Mutating a minibinder against the phage derived protein Gp49-like

The target is the phage derived protein Gp49-like from Fibrobacter: MPQAVQPWEYKIAPCYSKSTAEKISKKHPQEFQNVLKNLDTYKKTLDEGVPLEQAKRTLPFVHNEQKGLLAIDQRPPKGGVQLRLYIYPQEQVRIIHLTSIGDKQSQQKDIKAGHQFIQTL

The starting minibinder is: MKKLIRRLRRLIRRLKKNPRLGKRALRRYLRYFKKYKKSGGKDKKALIKMKVALWFVYQDSLESKDIIEFLEDVLNGRDTPRNRRLR

Here is the predicted structure of the unmutated complex.
């Protein structure tokens, strides 16, 4: 672990719905846990000093949603659902903002909310 | 500036008074831990739900602790590394 690199921190964005996340986690606990595991891997990769562009290219569960917004997805279990956690890694302060979590049907809304949040920064 | 301070004070009071999501998640954790332990470690669905519940305890502590400390520092006129990070 590089001692000279300050760890990234998580922050909950105002557009992130805790009640939606809780409902999803009860209905799809395995998919939710899979996304959280991938998020942890993403953070550890950044904490090790990997640049943002390299992490984006090399981690297969990271998807570019333009304007700096990323989606963390997961490999669903058999019969499971697509689930994506939307994040914005703000490099200047080393904060990973969690902006929303959703399924395929909420994708446009999630991306729009993430882009709107980034504009407030 | 006065509106923002009033909104922040209201938020602090709500967070201190009612960390319900974290408490519900802790109760879920304990329920699933008991179920998992009773199964002799074989109930993998309970294990997953335990890990999910711990995330919500952590999520609530991130939001409540950091926000409360930030707001108290601001209201007391302190300029700390945490205060700068949360701006």
């Amino acid at each position: 672990m590089p001692q000279a690199v300050q760890p990234w921190e998580y922050k909950i964005a105002p557009c992130y719905s805790k009640s939606t996340a809780e409902k999803i986690s009860k209905k799809h606990p395995q998919e939710f846990q899979n996304v959280l595991k991938n998020l942890d891997t993403y953070k550890k990769t950044l904490d090790e000093g990997v640049p943002l562009e390299q992490a984006k290219r090399t981690l297969p569960f990271v998807h570019n949603e333009q304007k700096g917004l990323l989606a963390i997805d997961q490999r669903p279990p058999k019969g499971g659902v697509q689930l994506r956690l939307y994040i914005y890694p703000q490099e200047q302060v080393r904060i990973i903002h969690l902006t929303s979590i959703g399924d395929k049907q909420s994708q446009q809304k999630d991306i729009k909310a993430g882009h709107q949040f980034i504009q407030t920064l | 500036m006065k509106k923002l301070i009033r909104r922040l004070r209201r938020l602090i009071r709500r967070l201190k008074k009612n960390p319900r999501l974290g408490k519900r998640a802790l109760r879920r954790y304990l329920r699933y831990f008991k179920k998992y332990k009773k199964s002799g470690g074989k109930d993998k669905k309970a294990l997953i739900k335990m890990k999910v519940a711990l995330w919500f305890v952590y999520q609530d502590s991130l939001e409540s602790k950091d926000i409360i400390e930030f707001l108290e520092d601001v209201l007391n006129g302190r300029d700390t590394p945490r205060n700068r990070r949360l701006r």

All structures and changes in binding described here are computed, and none has been checked by measurement.

What do Arg28Pro, Gln59Asn and Leu86Ile do to the starting binder? Arg28 forms a salt bridge with target Glu22 and lies near target Lys26. Gln59 rests on the target's Ile12 and Tyr16, hydrogen bonding to the latter, while Leu86 has no stable contact.

Prediction: The variant underperforms in silico, and its position on the target is uncertain. Proline may disrupt the first helix, and the shorter asparagine may not reach Tyr16, but their effects cannot be separated.

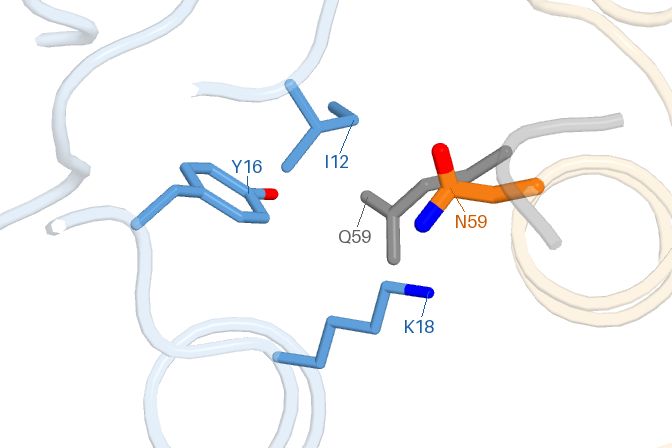
Gln59Asn near target Ile12, Tyr16 and Lys18, with the old side chain gray, the new one orange and target residues blue. Each close-up shows one of several predicted models, with close polar atoms joined by dashes; only those that persist from model to model count as bonds in the text.

How does Asn18Ser fare? Binder Asn18, in the first helix, makes no lasting contact with the target.

Prediction: Predicted affinity rises, and this variant becomes the working design. The serine only grazes target Lys18, which hardly explains the gain.

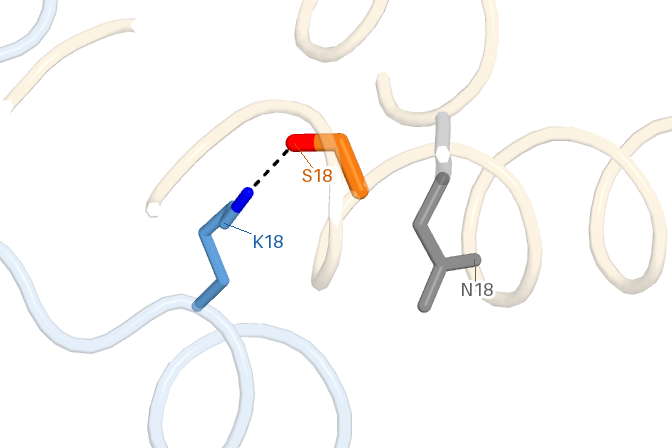
Binder mutation Asn18Ser beside target Lys18.

What happens with Arg14Asn, Tyr58His and Leu62Met? Arg14 has no regular partner. In the binder's second helix, Tyr58 lies against target Tyr10, and Leu62 covers target Tyr10 and Ile12.

Prediction: Predicted binding is reduced, and no reliable complex emerges. A smaller, more polar ring and a more flexible chain may fit this hydrophobic stretch of target strand less well.

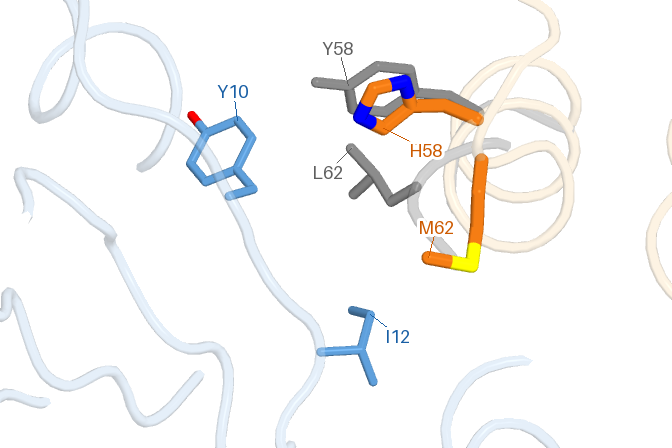
Leu62Met and Tyr58His with target Tyr10 and Ile12.

What about Phe56Lys, Gln59Trp and Arg84Ile? Phe56 nestles among the target's Ala21, Glu22, Ser25 and Phe32. Gln59 meets target Ile12 and Tyr16, and Arg84 has no consistent contact.

Prediction: Predicted affinity falls sharply, with no dependable placement of the binder. Lysine puts a charge where an aromatic ring was packed, and tryptophan may crowd the neighboring site. Either could contribute.

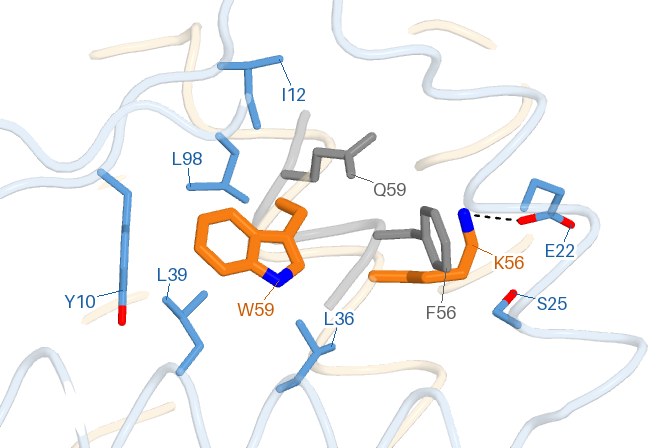
Gln59Trp and Phe56Lys with target residues including Tyr10, Ile12, Glu22 and Ser25.

What is the effect of Phe56Trp alone? It enlarges the ring that sits between target Phe32 and the helix bearing Ala21, Glu22 and Ser25.

Prediction: The mutation is predicted to be deleterious, and the binding mode becomes unclear. Since tryptophan is also aromatic, this site probably depends on the size and shape of phenylalanine.

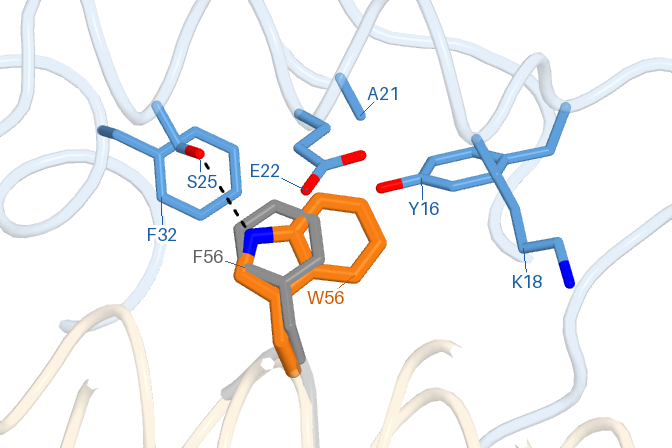
Phe56Trp among target residues including Ala21, Glu22, Ser25 and Phe32.

How do Tyr29Phe, Gln59Leu and Arg85Leu behave together? Binder Tyr29 has no stable contact, Gln59 supplies the hydrogen bond to target Tyr16, and Arg85, in the third helix, brushes target Lys11.

Prediction: Predicted binding is essentially unchanged, so the working design stays. Leu59 gives up the hydrogen bond and leans on target Ile12 and Leu98, while Phe29 and Leu85 find no lasting partners. The binder shifts: Trp55 gains target Tyr10 and Leu39, Arg28 hydrogen bonds to target Ser25, and Leu62 leaves target Ile12. The new contacts may offset the lost ones.

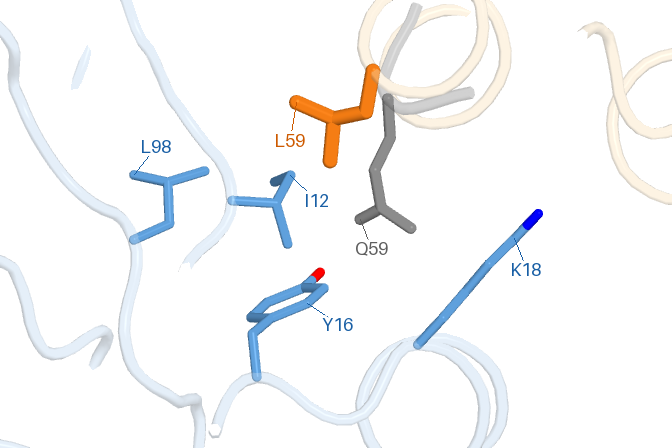
Gln59Leu with target Ile12, Tyr16, Lys18 and Leu98.

What does Leu62Val do? It shortens the side chain that spans target Tyr10 and Ile12.

Prediction: Predicted affinity is lower, and the complex cannot be modelled with confidence. Valine has less reach and suits helices less well than leucine, so being hydrophobic is apparently not enough here.

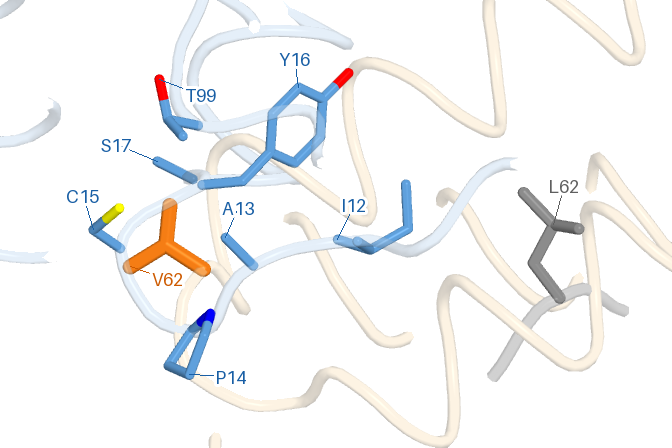
Leu62Val with target residues including Ile12, Ala13 and Pro14.

What follows from Arg28Gln, Lys49Glu and Tyr58Pro? Arg28 sits near the like charge of target Lys26, Lys49 rests against target Pro29, and Tyr58 contacts target Tyr10.

Prediction: The variant underperforms badly in silico and has no well-defined docked position. Proline is a likely suspect, since it removes an aromatic contact and interrupts backbone hydrogen bonding in the main binding helix, though the two changes of charge may also matter.

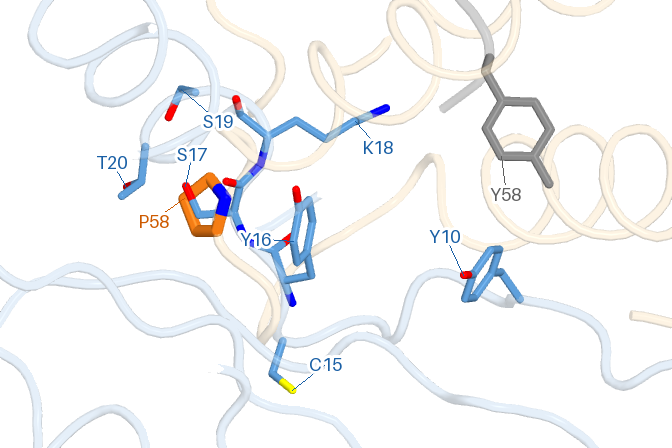
Tyr58Pro with target residues including Tyr10 and Tyr16.

How does the binder respond to Arg24Met, Glu63Leu and Arg84Met? Arg24 pairs with target Glu22. Glu63 lies against target Ile12 and Lys18 and forms a salt bridge with that lysine, while Arg84 has no regular partner.

Prediction: Predicted affinity falls, and the binder's placement is in doubt. Neither methionine nor leucine can form a salt bridge, so losing both charge pairs is a plausible cause.

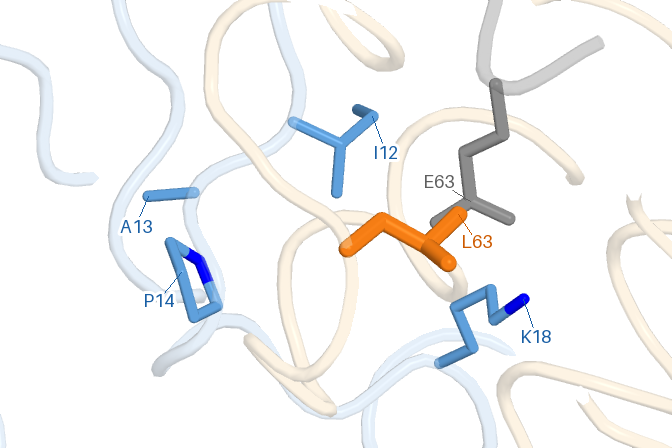
Glu63Leu near target Ile12, Ala13, Pro14 and Lys18.

Does Arg14Ala make a difference? Arg14 belongs to the first helix and has no sustained contact with the target.

Prediction: The mutation is predicted to be neutral and is not kept. Alanine makes no contact either, suggesting that the arginine adds little. Elsewhere, Leu62 loses touch with target Ile12 at no evident cost.

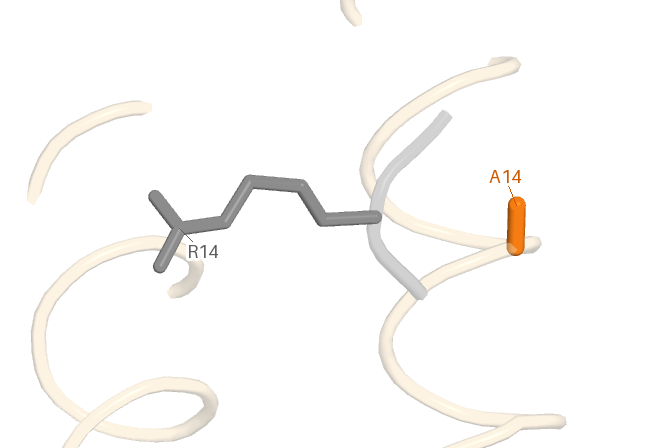
Arg14Ala, with no target residue near enough to draw.

What do Ile48Asn, Glu63Trp and Arg85Met bring? Ile48 sits on target Pro29 and Gln30, Glu63 pairs with target Lys18, and Arg85 just reaches target Lys11.

Prediction: Predicted binding is greatly reduced, leaving no trustworthy arrangement of the two chains. Replacing a hydrophobic contact with an amide and a salt bridge with a bulky ring may weaken both ends of the binding helix.

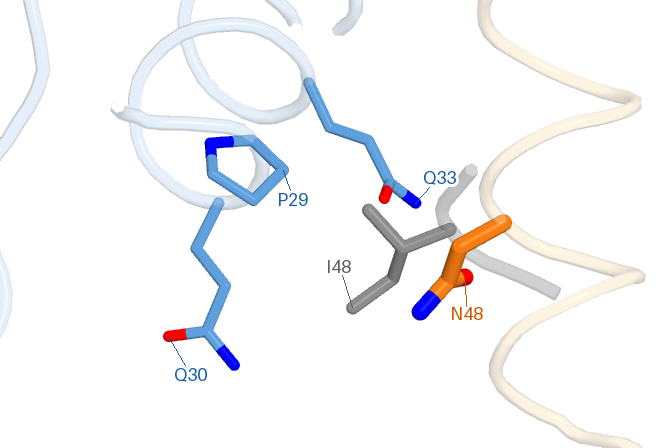
Ile48Asn with target Pro29, Gln30 and Gln33.

What happens with Phe56Arg, Gln59Arg and Arg87Phe? Phe56 fills the site beside target Ala21 and Phe32, Gln59 contacts target Ile12 and Tyr16, and Arg87, at the binder's tip, has no stable partner.

Prediction: Predicted affinity is far lower, and the binding geometry is unresolved. Two long, positive side chains would be costly to bury in this largely nonpolar area, and target Lys18 nearby could repel them.

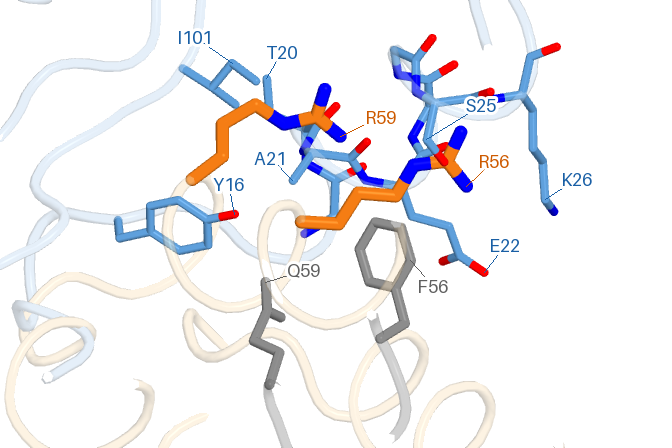
Gln59Arg and Phe56Arg with target residues including Tyr16, Ala21, Glu22 and Ser25.

How does Glu63Asp compare? It shortens the acid that touches target Ile12 and pairs with target Lys18.

Prediction: Predicted affinity is about the same, and Glu63 stays. Aspartate loses the packing against both residues but retains the salt bridge, suggesting that charge matters more here than length.

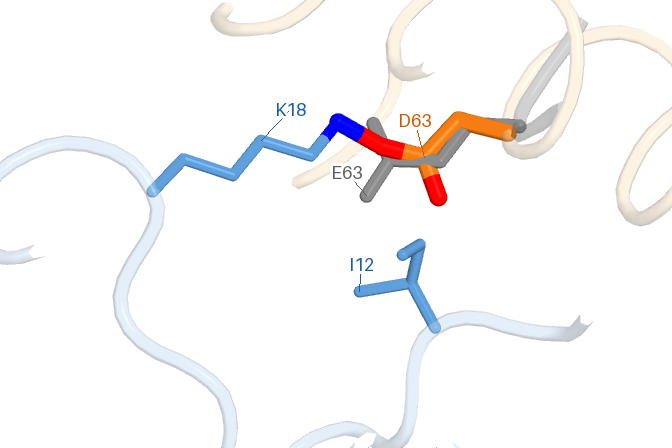
Glu63Asp with target Ile12 and Lys18.

What is the effect of Arg82Tyr? Arg82, in the third helix, lies close to another positive residue, target Lys11.

Prediction: This variant underperforms in silico. The tyrosine removes the like-charge pairing but finds no lasting contact, and Leu62 slips off target Ile12. That contact also disappears in neutral variants, so the drop has no clear explanation.

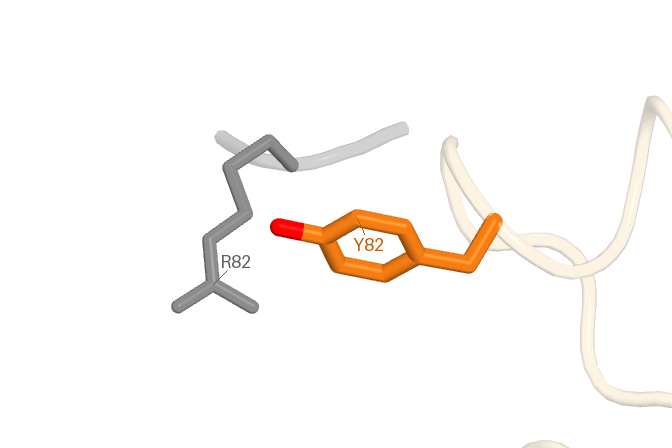
Arg82Tyr, with no target residue within drawing range.

What about Arg14Tyr, Arg24Leu and Asp66Glu? Arg14 has no consistent contact, Arg24 forms a salt bridge with target Glu22, and Asp66 lies against target Lys11.

Prediction: The combination is predicted to be deleterious, and the model cannot settle where the binder sits. As in the earlier variant that replaced Arg24, the lost charge pair may contribute, but neither variant tests it alone.

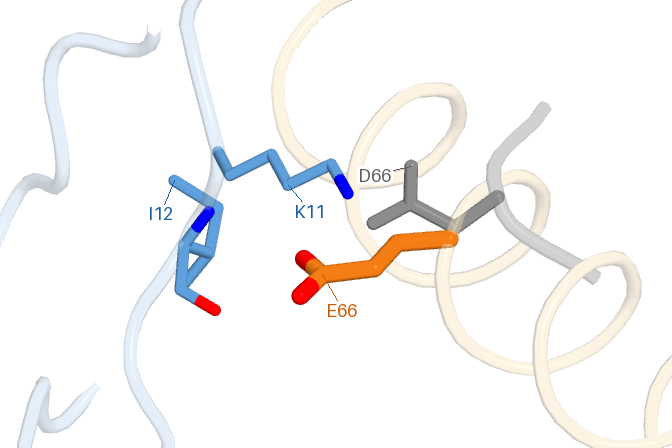
Asp66Glu beside target Lys11 and Ile12.

How do Ile48His, Leu62Phe and Arg85Met fare? Ile48 contacts target Pro29 and Gln30, Leu62 rests on target Tyr10 and Ile12, and Arg85 skims target Lys11.

Prediction: Predicted affinity drops steeply, and no convincing complex forms in the model. Rigid rings may fit poorly where branched aliphatic side chains sat, though the blame cannot be assigned to one mutation.

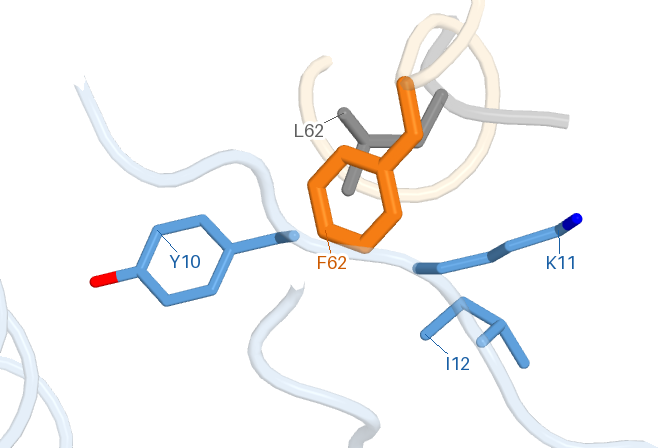
Leu62Phe with target Tyr10, Lys11 and Ile12.

What do Pro19Arg, Asp60Glu and Arg85Leu do? Pro19, in the first helix, has no stable contact. Asp60 only grazes target Lys18, and Arg85 is similarly marginal at target Lys11.

Prediction: The variant strongly outperforms the working design in silico and replaces it. Glu60 lies along target Lys18 and forms a salt bridge with it, probably thanks to its extra methylene. Arg19 and Leu85 make no lasting contacts but could affect the binder's helices, so the gain belongs to the three together.

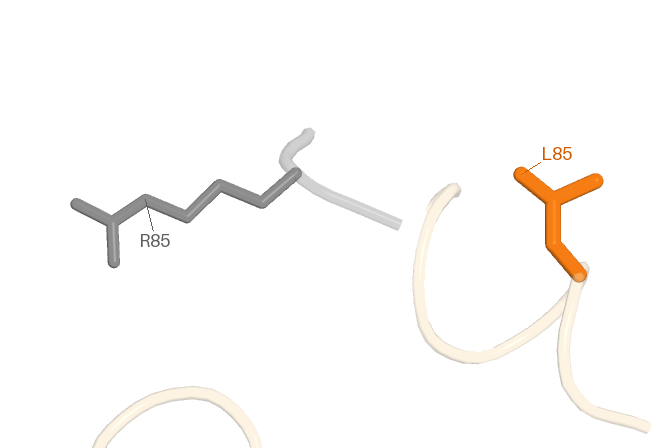
Arg85Leu, with no target residue close enough to show.

The best design carries Asn18Ser, Pro19Arg, Asp60Glu and Arg85Leu. Its interface is modelled with confidence, and its predicted affinity is far higher than at the start.

Its sequence is: MKKLIRRLRRLIRRLKKSRRLGKRALRRYLRYFKKYKKSGGKDKKALIKMKVALWFVYQESLESKDIIEFLEDVLNGRDTPRNRLLR

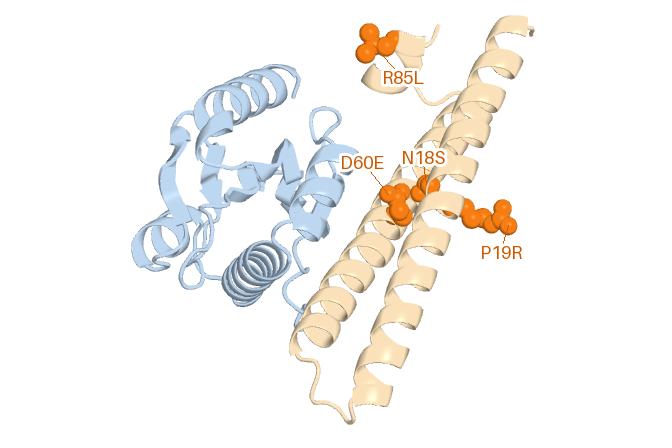
The final complex, with the target pale blue, the binder pale orange and the mutated side chains as orange spheres.

For this target, the predictions favor a binder whose second helix presents a closely fitted hydrophobic face. Ile48 and Lys49 meet target Pro29, Lys51 meets target Gln33, and Val52, Trp55 and Phe56 gather around target Phe32, with Trp55 also reaching target Leu36 and Leu98. Tyr58 and Leu62 cover target Tyr10. Position 56 prefers phenylalanine to tryptophan, and position 62 prefers leucine to valine. Position 59 accommodates glutamine, which hydrogen bonds to target Tyr16, or leucine in a shifted complex.

Around that face, the predictions favor complementary charges: glutamate at 60 and either acid at 63 for target Lys18, with Arg28, Lys65 and Asp66 pairing with target Glu22, Glu9 and Lys11, respectively. They argue against proline at 28 or 58, positive charge at 56, polar replacements for Ile48, and hydrophobic replacements for Arg24 or Glu63, although each of these was tested only alongside other mutations.